Engineer: The target is an acyl-CoA thioesterase from unclassified Candidatus Arthromitus.

Target sequence: MKSIRDIEVRYSETDQMGVVYHSNYLVWMEIGRTNFIKDIGFNMVDFERDGFLFPVYEMDIKFISPTRYDEKIYVETSIHKLSRVKMVYEQRILNDKNEEKTRAFVTIVCVTKDDFKITRFDRELKEFYDRCLKFLES

Starting minibinder: MTSKIARLSAAGVEYDAHIEIDAERLRWRVTIVARTEEQSAVLIRHVERLAEQVIDRYARDFGVSIFGVRMRVHLADIGDPDSPPVLRIDPER

A model of the two together, with the target as the first chain:
């Protein structure tokens, strides 16, 4: 399954020449991950209420081409890897001509909110884990 | 191969990022360093924000195109979270 989220490039995200500051790609990818969670029937707020967070543990990012203010872009998000404590997203940022701007593998881990200890989300959030596993296998 | 250390901050705490640059392969490895187990737990919350700071500094500090570059950002001294802790056994060096 691939989740698609359109992104409106904001003037504040660009330099004086209309080129997007590259740290904004991380923000757009986070929006894409939030959208993926909603697309599969969950909400990050509910996880936090239940005492869990999914911080980014590591990133592997390839920067391919610049994004300009006048471009229409979208974030593509899918599951690349799933384990008992982590999920690896594959994310791409593309324009409306399907020209790739960046490609990344983003690893998140399940931690307890109170002490940030890595924990088993396959046990603690089993319904979510099983849903992710279903979409990884499809 | 070139190495740099960048001082980063999150939640009022300063961290070091060790940046290893392989210009021939267009690969950058960013290792964020925590000095204690307590700092490692806190640092995991801030990895994405610290990565943003490294990316922003690349555009300023190097004055070269980031395009074509593959950048890996990770924490030091934390192994694969799915693996048993092998650090309690004296690993081969």
């Amino acid at each position: 399954m691939k989740s698609i989220r359109d992104i409106e490039v904001r003037y504040s995200e660009t330099d004086q020449m209309g080129v997007v500051y590259h740290s904004n790609y991380l923000v757009w990818m986070e929006i894409g991950r939030t959208n993926f969670i909603k697309d599969i029937g969950f909400n990050m707020v509910d996880f936090e209420r239940d005492g869990f967070l999914f911080p980014v543990y590591e990133m592997d990012i390839k920067f391919i081409s610049p994004t300009r203010y006048d471009e229409k872009i979208y974030v593509e998000t899918s599951i690349h890897k799933l384990s008992r404590v982590k999920m690896v997203y594959e994310q791409r940022i593309l324009n409306d001509k399907n020209e790739e701007k960046t490609r990344a593998f983003v690893t998140i881990v399940c931690v307890t909110k109170d002490d940030f200890k890595i924990t088993r989300f396959d046990r603690e959030l089993k319904e979510f884990y099983d849903r992710c596993l279903k979409f990884l296998e499809s | 191969m070139t190495s740099k250390i960048a001082r980063l901050s999150a939640a009022g705490v300063e961290y070091d990022a060790h940046i290893e640059i392989d210009a021939e392969r267009l690969r950058w490895r960013v290792t964020i360093v925590a000095r204690t187990e307590e700092q490692s737990a806190v640092l995991i919350r801030h990895v994405e924000r610290l990565a943003e700071q490294v990316i922003d500094r690349y555009a300023r500090d190097f004055g070269v195109s980031i395009f074509g570059v593959r950048m890996r950002v990770h924490l030091a001294d934390i192994g694969d979270p799915d693996s048993p802790p092998v650090l309690r056994i004296d690993p081969e060096r």

Analyst: All structures here are computer models, and every effect on binding is predicted from them, not measured.

Engineer: The first step gives the binder methionine in place of Ile55 and valine in place of Phe67. What happens?

Analyst: It scores about level with the starting design, which remains the incumbent. On the binder's first helix, Met55 keeps isoleucine's contacts with target Ser23, Leu26 and Phe63 but loses His22. Loop residue Phe67 lies against target His22 and the stretch from Phe63 to Pro66, which the smaller valine only grazes. Binder Val73 gains packing against target Met59, perhaps offsetting those losses.

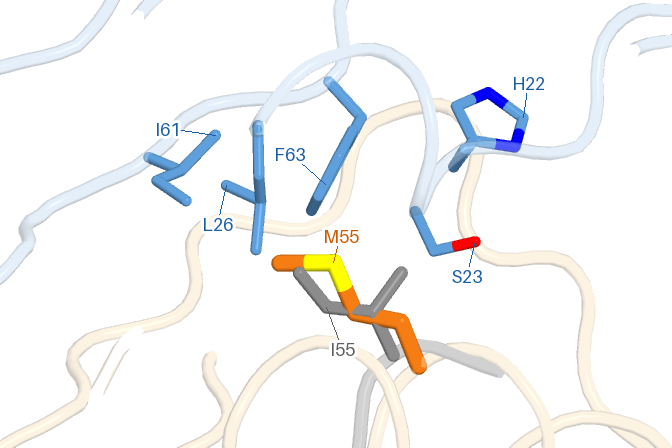
Methionine in place of Ile55 near target His22, Ser23, Leu26 and Phe63, with the old side chain gray, the new one orange and target residues blue. Each close-up shows one of several predicted models, with close polar atoms joined by dashes; the discussion ignores those that don't recur across predictions.

Engineer: What about leucine in place of Ile55, with arginine in place of His74?

Analyst: This pair is predicted to stabilize the complex and becomes the incumbent. Leu55 meets the same target residues as methionine does. On the binder's fourth strand, His74 hardly reaches target Tyr57 and Glu58, whereas the longer, positive arginine forms a salt bridge with Glu58. That may explain the gain, though neither mutation is tested alone.

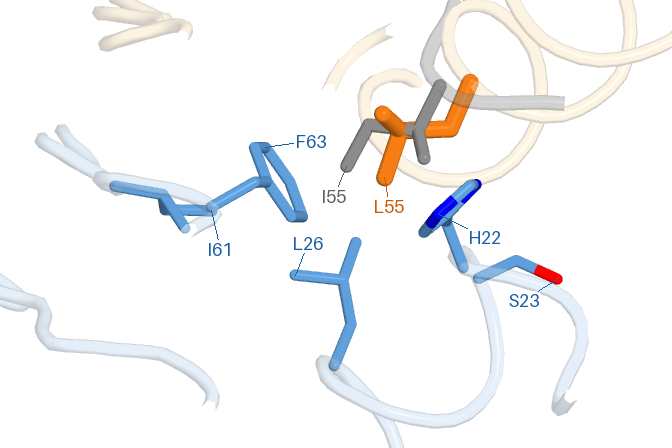
Leucine in place of Ile55, beside target His22, Ser23, Leu26 and Phe63.

Engineer: With those two carried forward, how does phenylalanine in place of Ser83 fare?

Analyst: It scores below the incumbent. Neither side chain makes lasting contact with the target from this loop. Binder Ile44 loses its contact with target Ile118, but the local contacts don't explain the result.

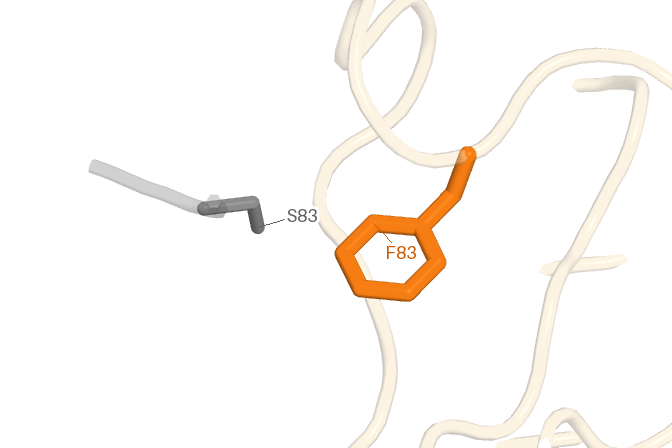
Phenylalanine in place of Ser83, with the old binder overlaid on the new pose and no target residue near enough to draw.

Engineer: And glutamate in place of Arg60, plus threonine in place of Asp77?

Analyst: Together they are predicted to destabilize the complex. Arg60, on the binder's first helix, rests against target Tyr21, and the shorter, oppositely charged glutamate gives that up. Loop position 77 has no lasting target contact either way. Binder Ile44 again leaves target Ile118, so the cause is uncertain.

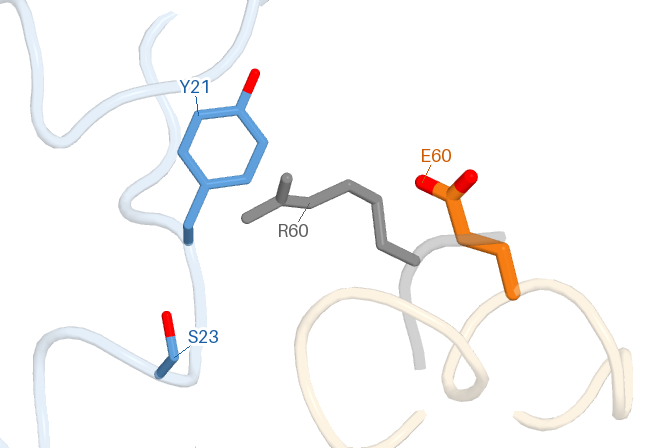
Glutamate in place of Arg60, with target Tyr21 and Ser23.

Engineer: Next comes tryptophan in place of Leu55 and phenylalanine in place of Arg60.

Analyst: That scores far below the incumbent. Leu55 fits against target Ser23, Leu26 and Phe63, and Arg60 against target Tyr21, but the variant cannot be placed reliably, so its contacts are unknown. Tryptophan may be too bulky for the site, although the phenylalanine could also contribute.

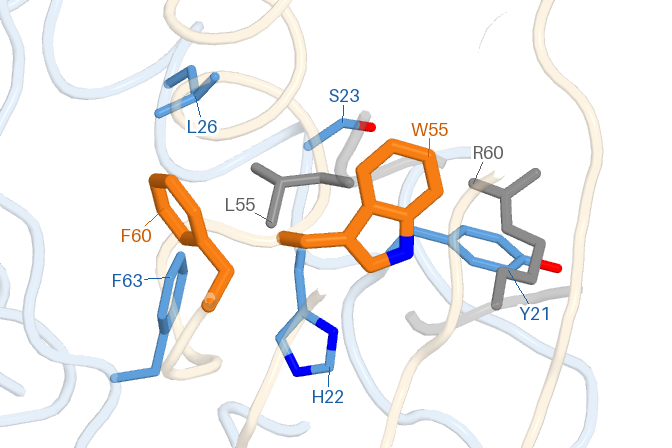
Tryptophan in place of Leu55 and phenylalanine in place of Arg60, overlaid on the earlier pose near target Tyr21, Leu26 and Phe63.

Engineer: What does alanine in place of Ile66 do?

Analyst: It is predicted to destabilize the complex. From its loop, isoleucine reaches the rings of target His22 and Phe63, while alanine only brushes Phe63. A single methyl group probably covers too little of that aromatic surface.

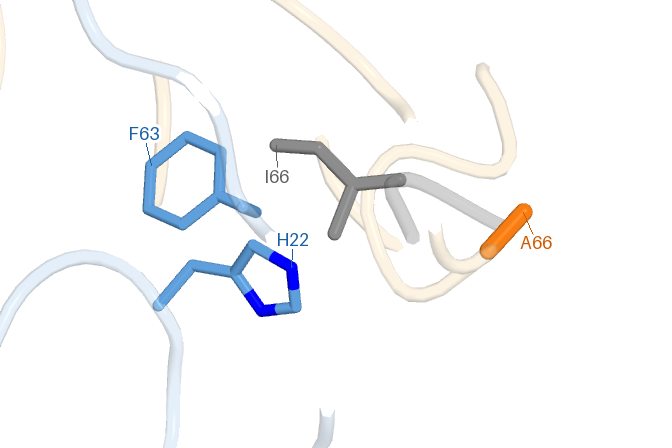
Alanine in place of Ile66, beside target His22 and Phe63.

Engineer: How about tyrosine in place of Arg70, on the fourth strand?

Analyst: The prediction is a strongly destabilized complex. Arg70 forms a salt bridge with target Asp60, whereas the neutral tyrosine lies against target Lys62. Binder Arg72 picks up a bridge to Asp60, and binder Leu75 meets target Tyr57, without rescuing the design. Both the lost charge and the rigid ring may matter.

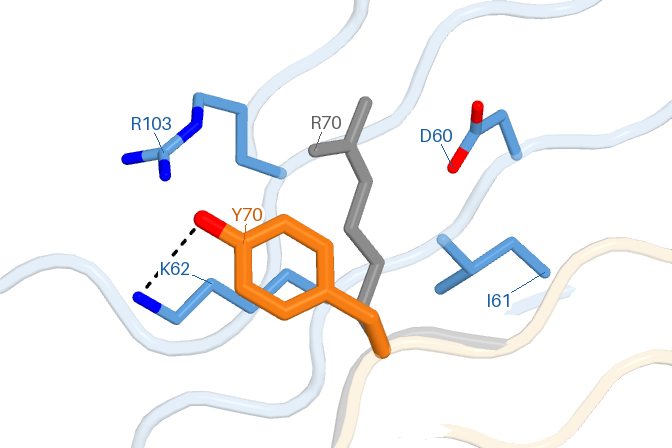
Tyrosine in place of Arg70, with target Asp60, Ile61, Lys62 and Arg103.

Engineer: Back on the first helix, what follows from proline in place of Glu52?

Analyst: The variant scores far below the incumbent. Glu52 sits against target Ser23 and Leu26, and with proline no dependable binding arrangement emerges. Proline lacks the amide hydrogen needed for helical hydrogen bonding, so it may distort this helix.

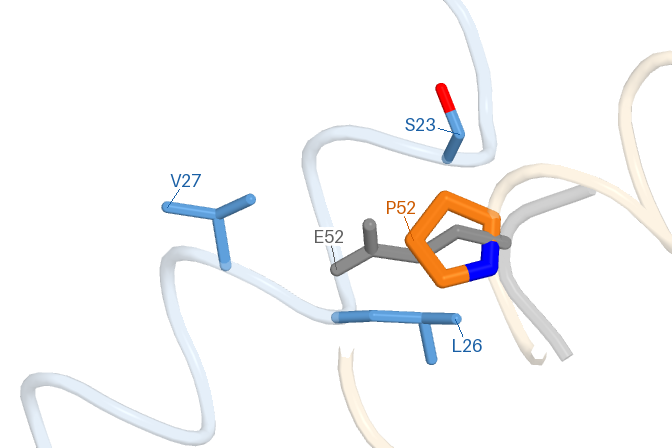
Proline in place of Glu52, near target Ser23, Leu26 and Val27.

Engineer: On the same helix, take glycine in place of Arg45 and glutamate in place of Asp56.

Analyst: This step scores below the incumbent. Arg45 lies against target Phe116, which glycine scarcely reaches. Asp56 hydrogen-bonds to target Ser23, and the longer glutamate keeps the contact but loses the bond. New contacts from binder Ile78 and Gly79 to target Tyr57 apparently don't compensate. Either mutation could be responsible, and glycine may also loosen the helix.

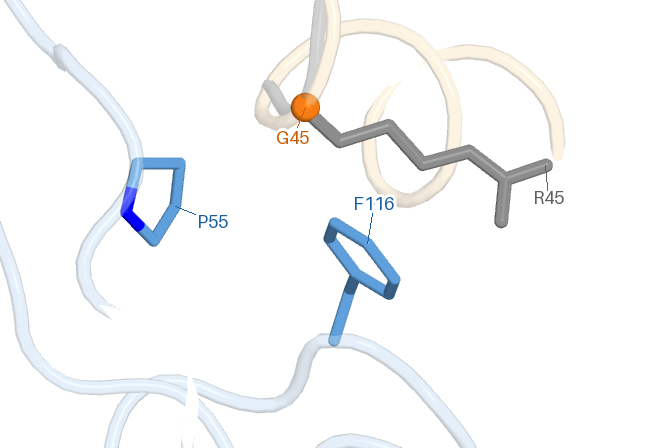
Glycine in place of Arg45, with target Pro55 and Phe116.

Engineer: What of alanine in place of Val47, with glutamine in place of the binder's Glu48?

Analyst: They are predicted to destabilize the complex. Alanine loses most of valine's contact with target Val56. Its helix neighbor Glu48 has a salt bridge to target Arg33, which neutral glutamine trades for hydrogen bonds to target Glu30, Arg33 and the Leu26 backbone. The binder also shifts. Those bonds may not repay the lost charge pairing and nonpolar contact, but the two effects can't be separated.

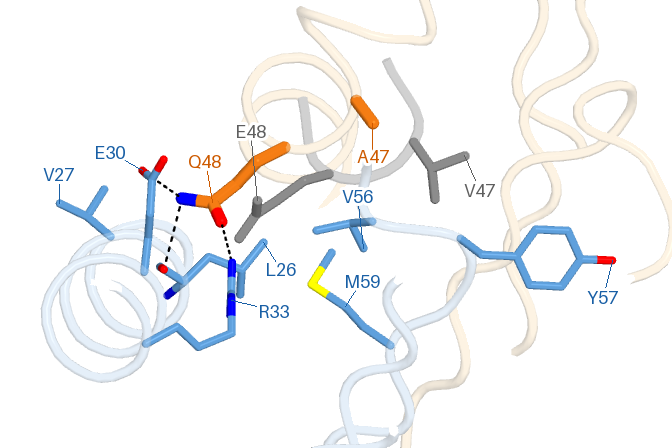
Glutamine in place of Glu48 and alanine in place of Val47, near target Leu26, Glu30, Arg33 and Val56.

Engineer: And aspartate in place of Glu48, on its own?

Analyst: It scores far above the incumbent and takes over. Aspartate keeps the salt bridge to target Arg33 with a side chain one carbon shorter, and no longer lies against target Val56. The binder shifts, moving its Ile44 from target Tyr57 and Ile118 onto Pro55 and Phe116. Binder Arg45 leaves Phe116 and forms a salt bridge with the target's own Glu48. Ile44 moves similarly in the glutamine variant, so that alone seems insufficient. The benefit plausibly comes from a new fit that allows both salt bridges.

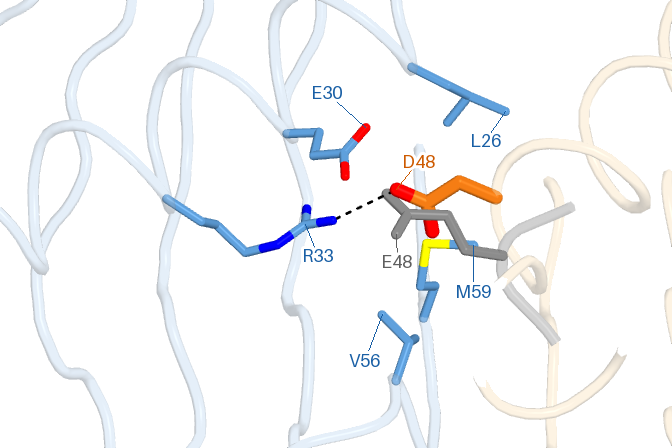
Aspartate in place of Glu48, with target Leu26, Glu30, Arg33 and Val56.

Engineer: The incumbent now carries Asp48, Leu55 and Arg74. What happens with proline in place of Arg74?

Analyst: It is predicted to destabilize the complex greatly. In this incumbent Arg74 only skims target Tyr57 and Glu58, and proline skims Tyr57, so a lost salt bridge is an unlikely cause. More probably proline disturbs the fourth strand's backbone. The binder moves, and its Leu55 and Phe67 both come off target Phe63.

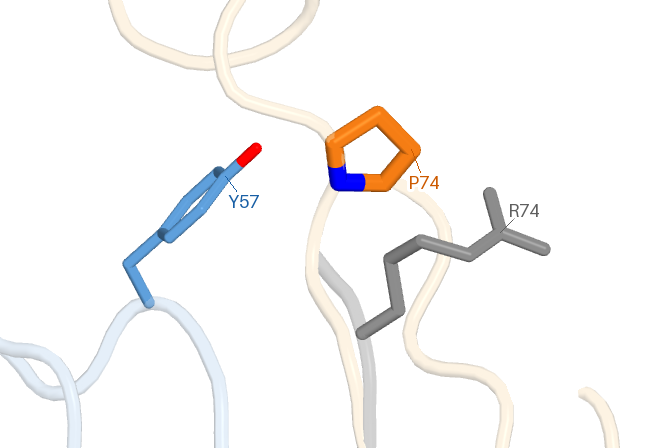
Proline in place of Arg74 near target Tyr57, with the old binder overlaid on the new pose.

Engineer: How do asparagine in place of Leu55 and glutamine in place of Ala59 compare?

Analyst: They score below the incumbent. Leu55 rests on target Phe63, which polar asparagine hardly contacts. One helical turn along, Gln59 reaches farther than alanine and hydrogen-bonds to target His22. Losing nonpolar cover on Phe63 may outweigh that bond, though this step isolates neither mutation.

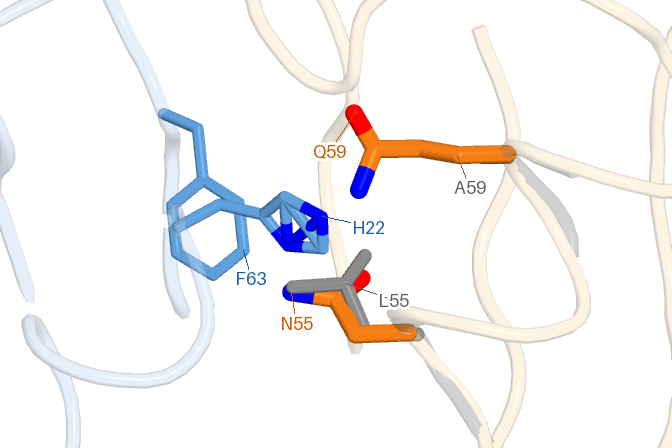
Asparagine in place of Leu55 and glutamine in place of Ala59, beside target His22 and Phe63.

Engineer: What about glycine in place of Arg70?

Analyst: A destabilized complex is predicted. The salt bridge to target Asp60 disappears, along with most contact with target Lys62, and binder Met71 leaves target Phe63. Binder Glu52 also ends up near target Glu30, a like charge. Since tyrosine and glycine both lose here, arginine's pairing with Asp60 probably matters.

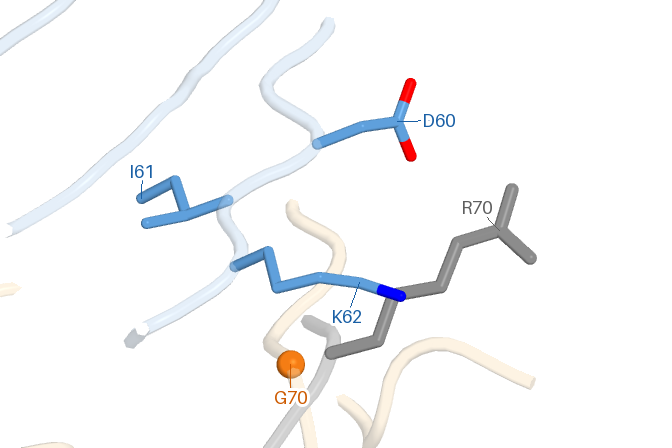
Glycine in place of Arg70, with target Asp60, Ile61 and Lys62.

Engineer: And valine in place of Ile78?

Analyst: The two designs score about the same, so the incumbent stays. In its loop, Ile78 touches target Pro55, Tyr57, Val111 and Ile118. Valine settles against target Phe116 instead, while binder Met71 gains target Leu26. One set of nonpolar contacts seems to substitute for another.

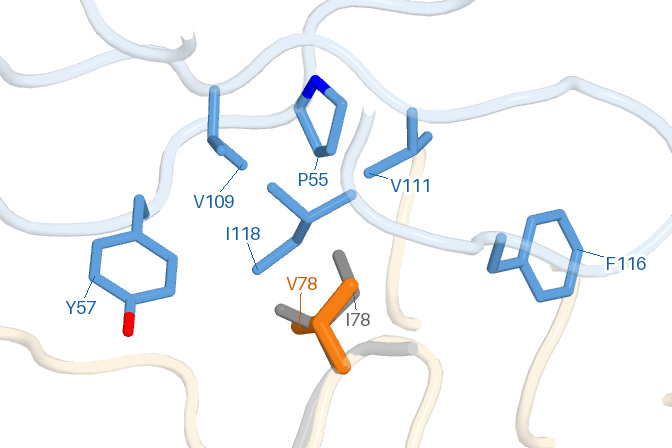
Valine in place of Ile78, near target Pro55, Tyr57, Val111, Phe116 and Ile118.

Engineer: What does asparagine in place of Val73 give?

Analyst: That scores far below the incumbent. Val73, on the fourth strand, shares a backbone hydrogen bond with target Met59 and also nestles against it. The variant's position on the target is too uncertain to describe. Valine is nonpolar and favors strands, so asparagine may undermine both packing and strand pairing.

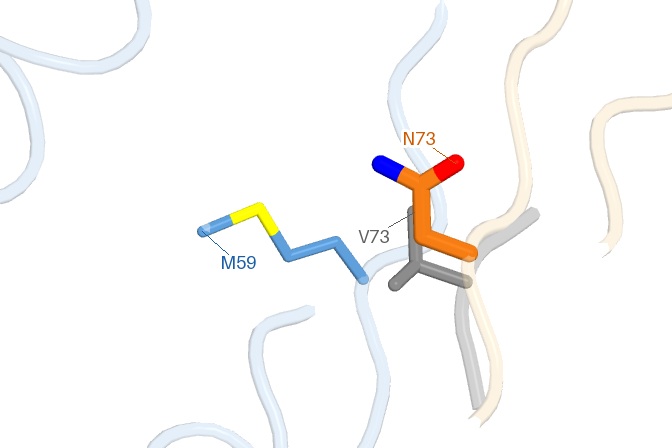
Asparagine in place of Val73, beside target Met59.

Engineer: How about valine in place of Phe67, together with alanine in place of Val69?

Analyst: The pair is predicted to destabilize the complex. Phe67 spans target Tyr25 and Phe63 through Pro66, while valine retains only Pro66. On the strand, Ala69 keeps the backbone hydrogen bond to target Phe63 but loses the packing. Uncovering Phe63 from both positions may be the cost. Val67 also appears in the level-scoring first step, so it can't be blamed alone.

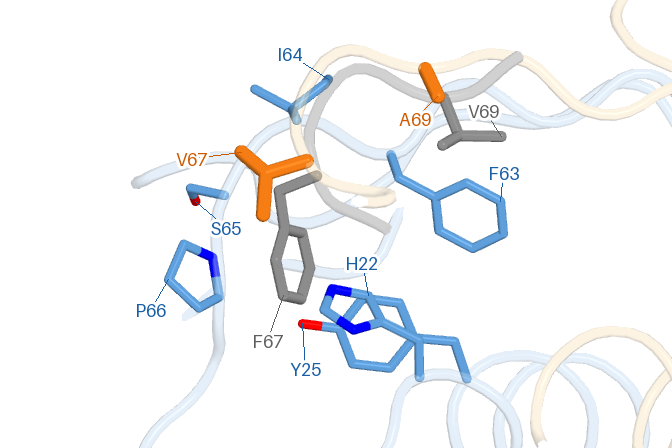
Valine in place of Phe67 and alanine in place of Val69, near target Tyr25, Phe63 and Pro66.

Engineer: Which design comes out best overall?

Analyst: The one with aspartate in place of Glu48, leucine in place of Ile55 and arginine in place of His74. It scores far above the start, and its interface is predicted with confidence.

Final sequence: MTSKIARLSAAGVEYDAHIEIDAERLRWRVTIVARTEEQSAVLIRHVDRLAEQVLDRYARDFGVSIFGVRMRVRLADIGDPDSPPVLRIDPER

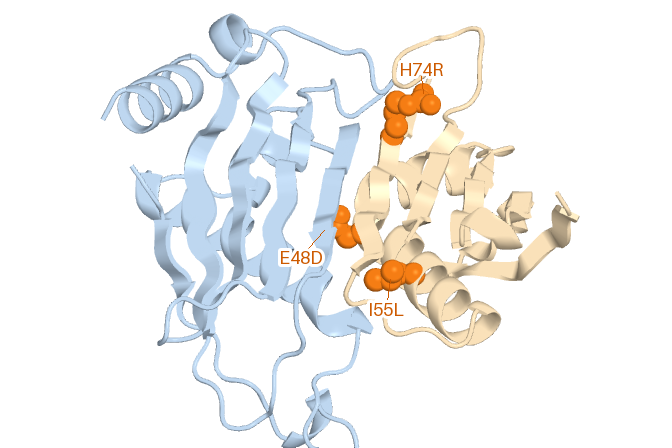
The whole final complex, with the target pale blue, the binder pale orange and side chains that differ from the start as orange spheres.

Engineer: So what does this target want from a binder?

Analyst: The predictions favor a binder strand that pairs with the target's strand from Tyr57 to Phe63, through the backbones of binder Gly68, Val69, Met71, Val73 and Leu75, with a nonpolar, strand-forming residue at 73. They also favor generous nonpolar cover over target Phe63, supplied by binder Leu55, Ile66, Phe67, Val69 and Met71. Binder Ile44, Val47 and Ile78 cover a second patch around target Pro55, Val56 and Phe116, and valine is tolerated at 78.

Among charges, the models prefer a short acidic side chain at binder position 48 facing target Arg33, the clearest single gain, and arginine at 70 facing target Asp60. Binder Arg45 adds a bridge to target Glu48, while the separate value of binder Arg74 remains uncertain.

The predictions disfavor proline in the contacting helix or strand, a polar residue at 73, a much smaller one at 66, and loss of Arg70. Very bulky or polar residues at 55 also look unfavorable, though that evidence comes only from paired mutations.